# Design review: a minibinder against a nuclear receptor ligand-binding domain

The target is an NR LBD domain-containing protein from Strongyloidea; the chain used here may be one domain of a longer protein. Ligand-binding domains of nuclear receptors are mostly helical and typically respond to small molecules.

Target sequence: MTSEHVVNLLEKEYQAIQMFVSSMPHIDEISENDIPKLLSRTVFAIMAVRHCYRMAETELVFECGSRVPLTGLPPPFVAFFRRVVEKAPAFKTVVDWEPQSYCALQAMQFFSGNTDSNLLDLHSKAAADHVQSKIVNALKDHCSTAQPNKLARIVEQVGI

The site is a groove-like patch built from several helices and one loop. The target's Ser3 to Tyr14 stretch offers acids (Glu4, Glu11) beside Val7 and Leu10. Its Pro36 to Ala45 stretch offers Arg41 and Phe44, and Pro75 to Arg83 adds prolines, phenylalanines and a basic end. Gln109 to Gly113 and the loop from Thr115 to Leu120 complete it.

The starting binder is an 89-residue minibinder that meets the target mainly through its helices 3 and 4. A run of eight aspartates, Asp19 to Asp26, lies in the loop before helix 3.

Starting design: MKVVEALLEYIEEKMKKSDDDDDDDDEEIKEELKEYLEFLEGIEEYLEKNGPKDKALKRAAIFIVKKILLFLGGVDEDKLKKLIKKYKN

Modelled complex:
């Protein structure tokens, strides 16, 4: 697979993540200037979640359906995706991968970019904290009806 | 000088100019940017070893530089041009 092909797939993945974020409930409570800042902090974490969700055995599966083994990637991309391939088996056993959990986990990753760091000038910090709390509570309620300890295991796997 | 080293220098310079944030650990910021910095360093090493023929990897490097600058509070076009000069054809 050529570098051009892989870079195009990653650009499409980035665009898909942007569309997901723009469609999230309560995203209109976040300043338009803050959304790109939060996204830039979290895009790799969101990509990791999406690839863990789609991954078949030991091959990456891109959104278009293309299956790519690690050996098919240009060397600079191998390090990032190796971490995804290595974490995916444990991650898959913890997450139920129902649509609600998949969406909530991506949203949790996005809002976890809201930190106390002064390098980001976030005008909507309190709103972002509030939305993140709503997402966490919704996922907690979902997990307690299915598997009571699942939320804690999900949070542990994503390194929050 | 590598672009990764120039970005690390920029991070240090930006932390020095912050009067309101006495978070004295620029290592926290570098850790939050870790994946971007590692990715960019890998692209740089590959391009230096194999020559500057891979336009797609240069495009990816420019994208990563833009995301680091956005993370650090905004994209200054002059700073961006200086950082990515090595990747331009």
């Amino acid at each position: 697979m050529t570098s051009e092909h892989v870079v195009n797939l990653l650009e499409k993945e980035y665009q898909a993540i942007q569309m997901f974020v723009s469609s999230m409930p309560h995203i209109d409570e976040i300043s338009e200037n803050d959304i790109p800042k939060l996204l830039s902090r979290t895009v790799f974490a969101i990509m990791a979640v999406r690839h863990c969700y789609r991954m078949a055995e030991t091959e990456l599966v891109f959104e278009c359906g293309s299956r790519v083994p690690l050996t098919g990637l240009p060397p600079p991309f191998v390090a990032f995706f190796r971490r995804v391939v290595e974490k995916a088996p444990a991650f898959k056993t913890v997450v139920d991968w129902e649509p609600q959990s998949y969406c909530a986990l991506q949203a949790m990753q996005f809002f976890s970019g809201n930190t106390d760091s002064n390098l980001l000038d976030l005008h909507s910090k309190a709103a972002a904290d509030h939305v993140q709390s709503k997402i966490v509570n919704a996922l907690k309620d979902h997990c307690s009806t299915a598997q009571p300890n699942k939320l804690a295991r999900i949070v542990e796997q994503v390194g929050i | 000088m590598k672009v990764v080293e120039a970005l690390l220098e920029y991070i240090e310079e930006k932390m020095k100019k912050s009067d309101d944030d006495d978070d004295d650990d620029d290592e926290e910021i570098k850790e939050e940017l870790k994946e971007y910095l590692e990715f960019l360093e890998g692209i740089e090493e590959y391009l230096e070893k194999n020559g500057p023929k891979d336009k797609a990897l240069k495009r990816a490097a420019i994208f990563i530089v833009k995301k680091i600058l956005l993370f650090l509070g905004g994209v200054d076009e002059d700073k961006l041009k200086k950082l990515i000069k090595k990747y331009k054809n």

Structures and binding effects here all come from modelling, so each one is a prediction and not a measurement. Each step starts from the baseline, the best design so far.

## 1. E32A

Glu32 sits on the binder's helix 3 and forms a salt bridge with the target's Arg41. This substitution replaces it with a small, uncharged alanine.

The variant comes out far behind in the prediction, and the baseline stays. The model settles on no reliable placement, so there are no new contacts to read. Alanine cannot pair with Arg41, and losing that charge pair is a likely part of the cost.

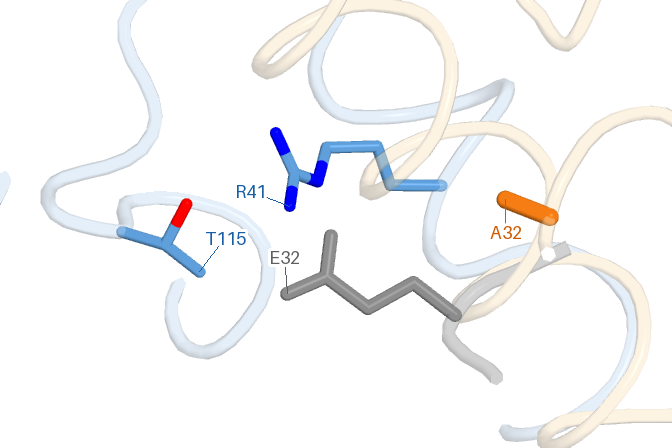
E32A, with the old side chain in gray, the new one in orange and the target's Arg41 and Thr115 in blue, the variant laid onto the earlier pose. Throughout, dashed lines are the polar contacts of just the one model drawn; some don't hold up in repeat predictions, and the text doesn't count them.

## 2. E38K

Glu38, also on helix 3, forms a salt bridge with the target's Arg83. Lysine reverses the charge at this position.

Computed binding goes down by a large margin, so the baseline is unchanged. Again the binder has no trustworthy position on the target. The probable reason is charge: a lysine here would face Arg83 with repulsion where there was attraction.

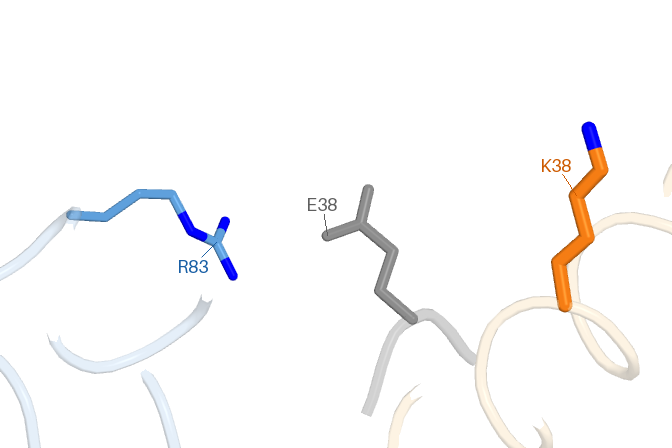
E38K beside the target's Arg83, the variant laid onto the earlier pose.

## 3. E32R

This step returns to Glu32 and its salt bridge with the target's Arg41. The substitution is now arginine, which is long and positively charged.

The variant is much less likely to bind, by the model, and is not carried forward. No dependable interface emerges. In this version of the binder, setting arginine near Arg41 may simply bring like charges together.

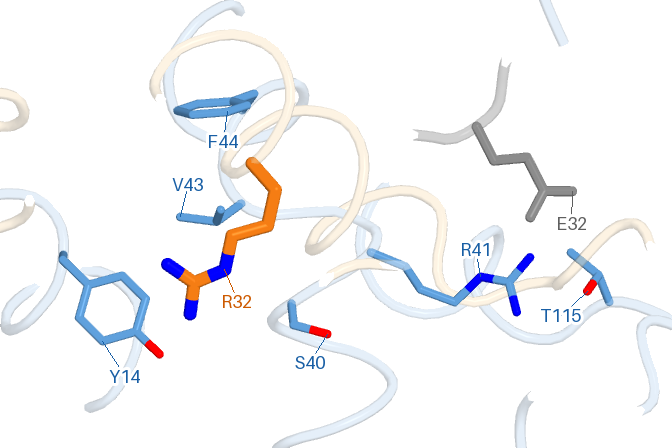
E32R among the target's Tyr14, Ser40, Arg41, Val43, Phe44 and Thr115, the variant laid onto the earlier pose.

## 4. I43V

Ile43 lies further along helix 3 and rests against the target's Pro76. Valine keeps the greasy character but is one carbon smaller.

The substitution is predicted to destabilize the complex strongly, and the baseline stays. The modelled pose is too uncertain to show what valine would touch. A little lost contact surface is conceivable, but the contacts do not explain so large a drop from so small a change.

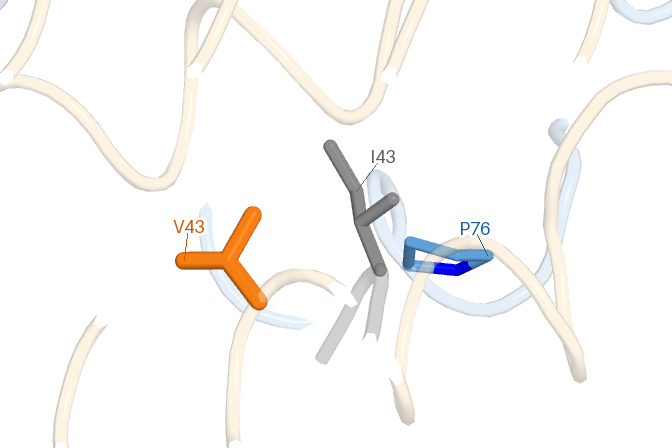
I43V near the target's Pro76, the variant laid onto the earlier pose.

## 5. D25I

Asp25 is in the acidic loop before helix 3 and has no lasting contact with the target. Isoleucine replaces its charge with a greasy side chain.

This one comes out ahead in the prediction and becomes the new baseline. Ile25 has no lasting target contact either. Elsewhere, the binder's Arg59 now also lies against the target's Glu11, while Phe39 loses its contact with Pro76. Thinning a crowded run of negative charge may help, but the contacts do not settle the matter.

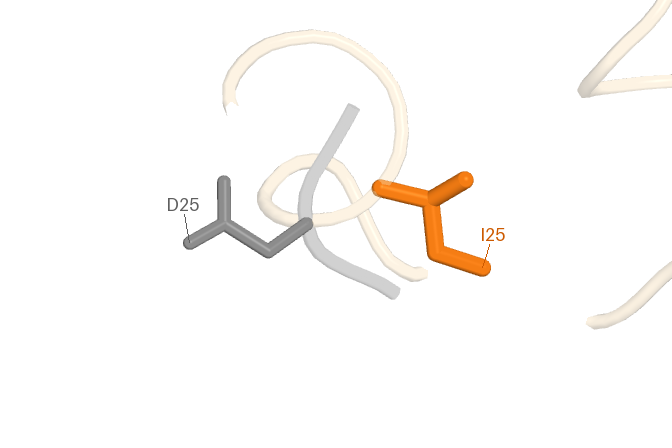
D25I in the binder's loop, where no target residue is close enough to be drawn.

## 6. R59Q

Arg59 is on helix 4. In the baseline it forms salt bridges with the target's Glu4 and Glu11, hydrogen-bonds to Asn8 and lies along Glu11. Glutamine is polar but carries no charge.

Computed binding falls sharply, and the baseline holds. The prediction gives no firm pose for the variant. Glutamine could still hydrogen-bond, but it cannot form salt bridges with two acids, which probably matters here.

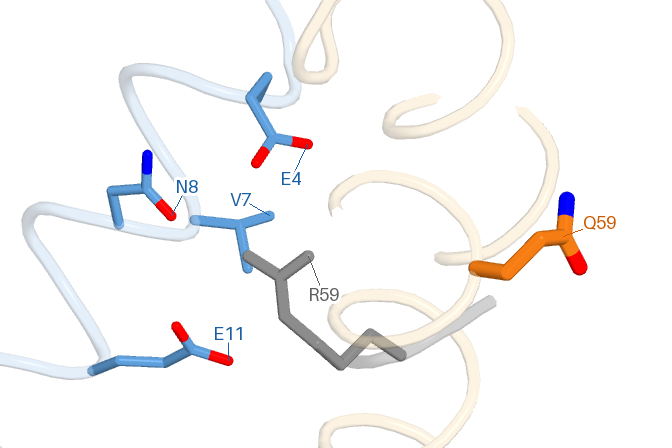
R59Q facing the target's Glu4, Val7, Asn8 and Glu11, the variant laid onto the earlier pose.

## 7. E32R

The substitution from step 3 is tried again, now with Ile25 in place. Glu32 still pairs with the target's Arg41 beforehand.

This time the variant is more likely to bind, by the model, and it becomes the baseline. Arg32 hydrogen-bonds to the backbone of Arg41 and to Gln109 and Ser112. Ile29 shifts from Leu119 to Arg41, and the backbone of Phe71 gains hydrogen bonds to Ser40 and Arg41. Tyr36 loses Val43, and Ile43 loses Pro76. The new hydrogen bonds plausibly make up for the lost salt bridge. Why the same substitution fails without Ile25 is not clear from the contacts.

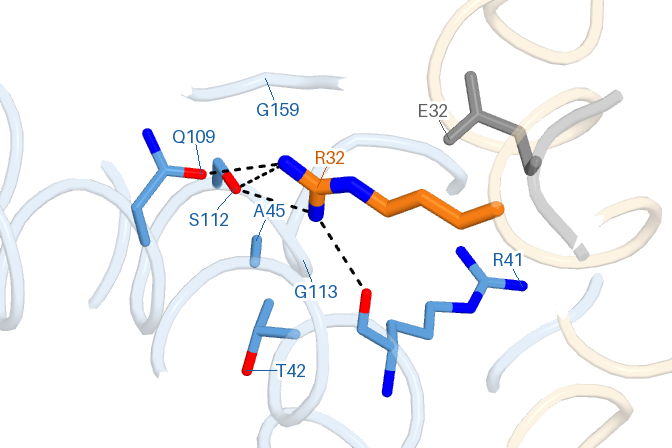
E32R with the target's Arg41, Thr42, Ala45, Gln109, Ser112, Gly113 and Gly159, the old binder laid onto the new pose.

## 8. L57D and F71N

Two helix 4 residues change together. Leu57 nestles against the target's Ser3, Pro76 and Phe77. Phe71 lies against Arg41, and its backbone hydrogen-bonds to Ser40 and Arg41.

The pair comes out far behind in the prediction, leaving the baseline as it was. No convincing interface is modelled. An aspartate among Pro76 and Phe77 is a poor match in polarity, and asparagine gives up an aromatic ring, but the step cannot divide the loss between them.

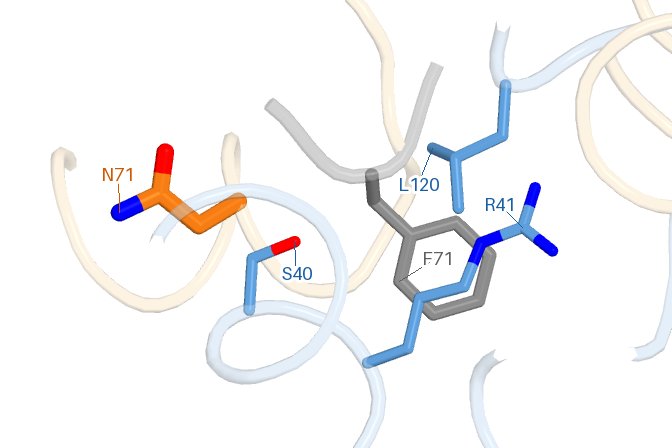
F71N, one of the two substitutions, near the target's Ser40, Arg41 and Leu120, the variant laid onto the earlier pose.

## 9. Y36F

Tyr36 on helix 3 hydrogen-bonds to the backbone of the target's Ser40 and rests against Ser40 and Phe44. Phenylalanine keeps the ring and drops only the hydroxyl.

That is predicted to destabilize the complex severely, so the baseline remains. The variant's placement is unresolved. Since the ring is kept, the missing hydrogen bond to Ser40 is the likeliest cause.

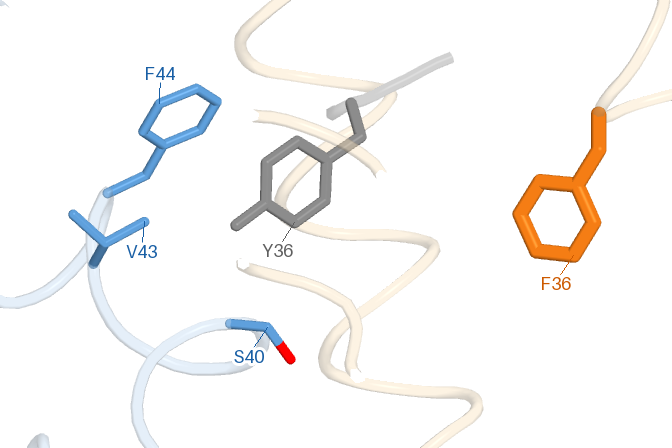
Y36F beside the target's Ser40, Val43 and Phe44, the variant laid onto the earlier pose.

## 10. Y36H

The same tyrosine, with the same contacts to the target's Ser40 and Phe44, now becomes histidine, a smaller ring that is still polar.

Computed binding is essentially level, and the baseline is kept. His36 retains the hydrogen bond to Ser40's backbone and touches Arg41 and Phe44. Met15 and Ile29 now meet Leu119, while Ile29 leaves Arg41. Arg32 loses its hydrogen bonds to Arg41's backbone and Gln109, and sits near Arg41's like charge. Keeping a polar ring that reaches Ser40 may be what preserves the prediction.

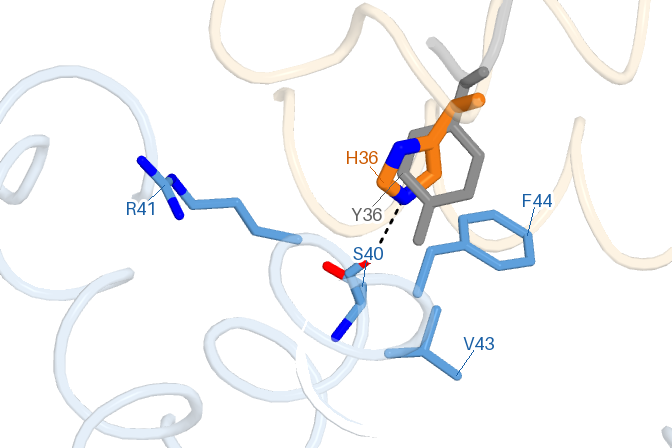
Y36H with the target's Ser40, Arg41, Val43 and Phe44.

## 11. D26N and F71E

Asp26, in the loop, only grazes the target's Thr115. Phe71, on helix 4, lies against Arg41 and uses its backbone to hydrogen-bond with Ser40 and Arg41. They become asparagine and glutamate.

The double variant comes out behind in the prediction, and the baseline stands. Asn26 has no lasting contact, while Glu71 forms a salt bridge with Arg41. Ile25 reaches Ser117 and Ile29 moves from Arg41 to Leu119. Arg32 loses its hydrogen bonds to Arg41's backbone and Gln109, and ends near Arg41's like charge. The new salt bridge probably does not repay those losses, though the two substitutions are not separated.

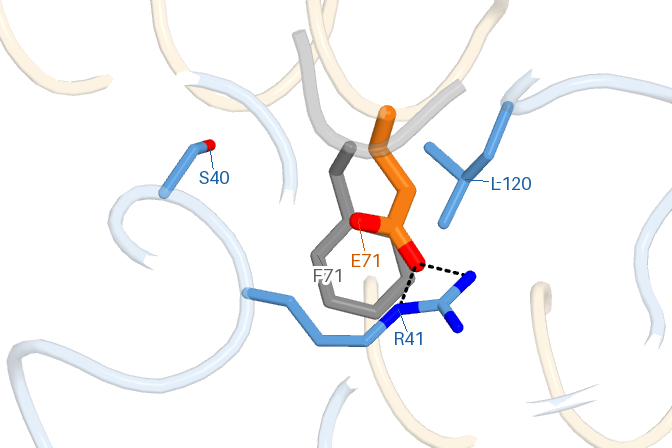
F71E, one of the two substitutions, near the target's Ser40, Arg41 and Leu120.

## 12. A60R

Ala60 is on helix 4, in only slight contact with the target's Val7. Arginine is much larger and charged.

The variant is far less likely to bind, by the model, and is dropped. It yields no reliable pose. A bulky charged group next to greasy Val7 may fit badly, even with the acidic Glu11 nearby.

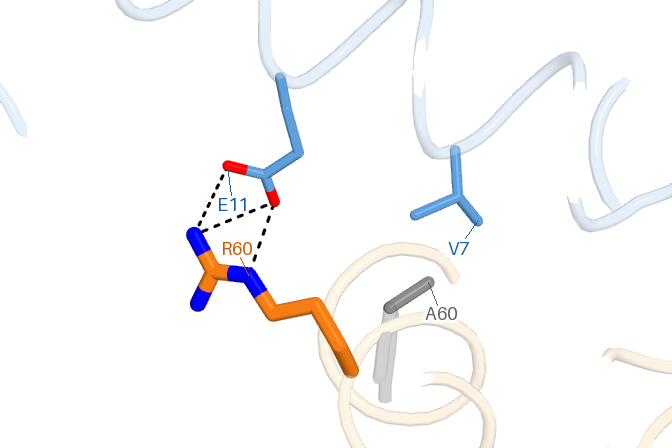
A60R near the target's Val7 and Glu11.

## 13. R32N

Arg32, carried since step 7, hydrogen-bonds to the backbone of the target's Arg41 and to Gln109 and Ser112. Asparagine is polar, but shorter and uncharged.

Computed binding drops heavily, and the baseline does not move. The model finds no stable arrangement to inspect. Asparagine is probably too short to make the same set of hydrogen bonds.

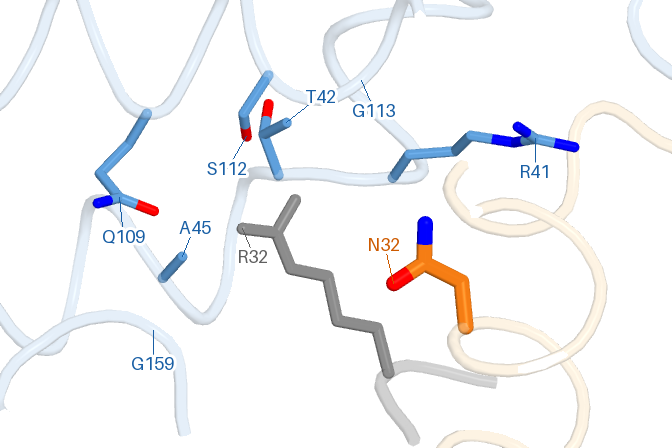
R32N among the target's Arg41, Thr42, Ala45, Gln109, Ser112, Gly113 and Gly159, the variant laid onto the earlier pose.

## 14. R32K

The same arginine, with its hydrogen bonds to Arg41's backbone, Gln109 and Ser112, is now replaced by lysine. Length and positive charge are largely kept.

Even so, the substitution is predicted to destabilize the complex by a wide margin, and the baseline stays. No trustworthy contacts result. Positive charge alone does not seem to be enough; lysine has fewer hydrogen-bonding groups than arginine, which may be the difference.

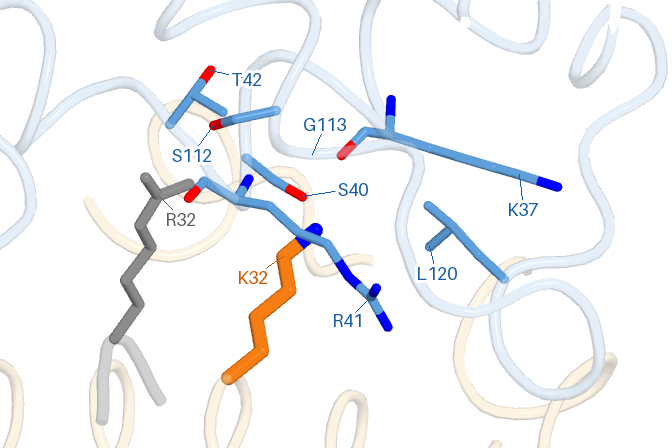
R32K with the target's Lys37, Ser40, Arg41, Thr42, Ser112, Gly113 and Leu120, the variant laid onto the earlier pose.

## 15. I29D

Ile29, near the start of helix 3, rests against the target's Arg41. Aspartate swaps a greasy contact for a charge.

The prediction barely changes, so the baseline is retained. Asp29 forms a salt bridge with Arg41, hydrogen-bonds to Thr115 and Ser117, and touches Thr115. Ile25 meets Leu119, and Asp26 touches Thr115 while its backbone hydrogen-bonds to Ser117. In exchange, Arg32 loses Gln109, Arg59 no longer lies along Glu11, and Phe71's backbone loses Ser40. New polar contacts probably offset those lost elsewhere.

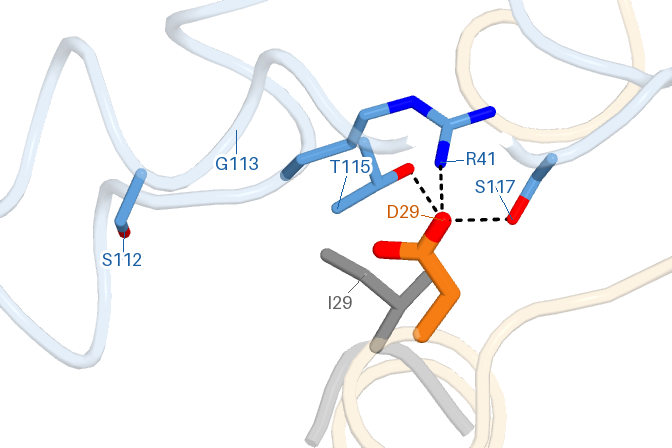
I29D with the target's Arg41, Ser112, Gly113, Thr115 and Ser117.

## 16. L70N

Leu70 on helix 4 fits against the target's Pro36 and Ser40. Asparagine is similar in size but polar.

The variant comes out far behind in the prediction, and the baseline is unchanged. Here a pose can be read: Asn70 makes only faint contact with Lys37 and Ser40. Arg32 also loses Gln109, Tyr36 its contact with Ser40's side, and Arg59 its contact along Glu11. A polar group is likely a poor substitute for leucine against Pro36.

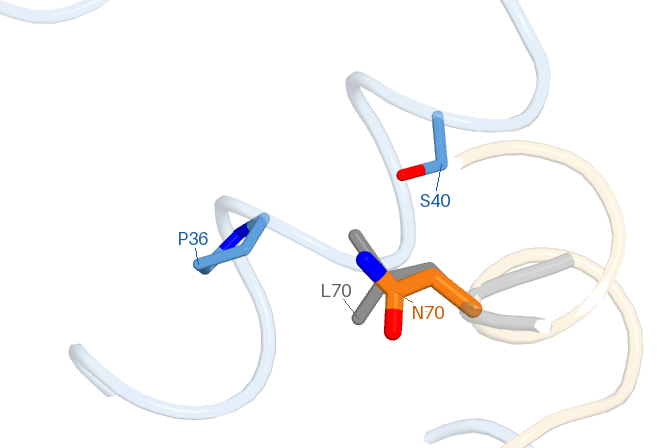
L70N near the target's Pro36 and Ser40.

## 17. E35V and Y36F

Two neighbors on helix 3 change together. Glu35 forms a salt bridge with the target's Arg83, and Tyr36 hydrogen-bonds to Ser40's backbone while touching Ser40 and Phe44.

The pair is much less likely to bind, by the model, and the baseline stays. It gives no dependable pose. Valine cannot pair with Arg83 and phenylalanine cannot make the hydrogen bond. Y36F already fails alone in step 9, so the share owed to E35V is unknown.

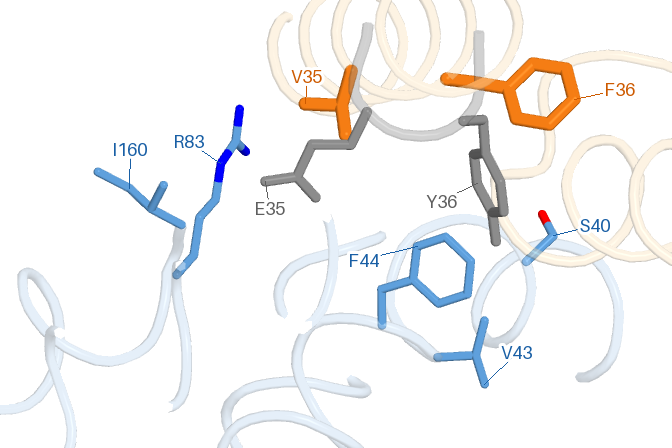
E35V and Y36F with the target's Ser40, Val43, Phe44, Arg83 and Ile160, the variant laid onto the earlier pose.

## 18. A60M and K67Q

Both residues are on helix 4. Ala60 only grazes the target's Val7. Lys67 hydrogen-bonds to Tyr14 and rests against Tyr14 and Ser40.

Together the substitutions come out ahead in the prediction, and they become the baseline. Met60 reaches Leu10, Gln67 keeps Ser40 but gives up Tyr14, and Met15 gains Leu119. The greasy contact between Met60 and Leu10 may contribute, but neither substitution is tested alone.

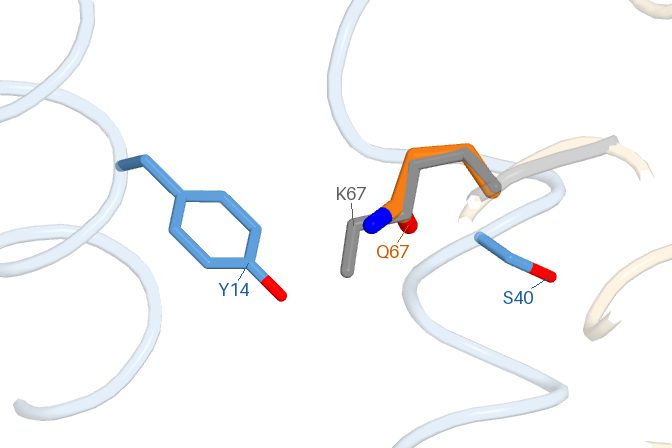
K67Q, one of the two substitutions, near the target's Tyr14 and Ser40.

## The final design

The last baseline is the best design overall. It carries D25I, E32R, A60M and K67Q, and its computed binding is far above that of the start.

Final design: MKVVEALLEYIEEKMKKSDDDDDDIDEEIKERLKEYLEFLEGIEEYLEKNGPKDKALKRMAIFIVKQILLFLGGVDEDKLKKLIKKYKN

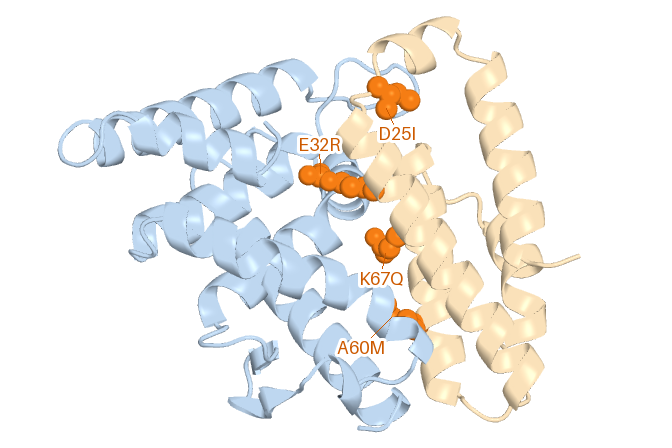
The whole final complex, with the target in pale blue, the binder in pale orange and the side chains that differ from the start as orange spheres.

## What this target wants from a binder

The predictions favor a binder that matches each part of the site in kind. Against the target's acids Glu4 and Glu11, position 59 wants arginine; uncharged glutamine falls far behind. Against Arg83, position 38 wants an acid, and lysine is a poor choice. Glu35 pairs with Arg83 too, but its loss is tested only alongside Y36F.

Around Ser40 and Arg41, position 36 wants a polar ring. Tyrosine and histidine rank about equally, while phenylalanine fails. Position 32 depends on context: arginine is favored once Ile25 is present but not before, and neither lysine nor asparagine replaces it. Position 29 tolerates either isoleucine or aspartate.

Leucine suits position 70, beside Pro36, and asparagine does not. Leu57 and Phe71 look worth keeping, though they change only in pairs. Position 43 favors isoleucine over valine for reasons the contacts leave open. At position 60, arginine is to be avoided; methionine is promising, but its benefit is not separated from that of Gln67.

Above all, the predictions warn against judging a substitution by its charge alone, or by a single background. E32R falls far behind in one version of this binder and comes out ahead in another that differs at just one loop residue.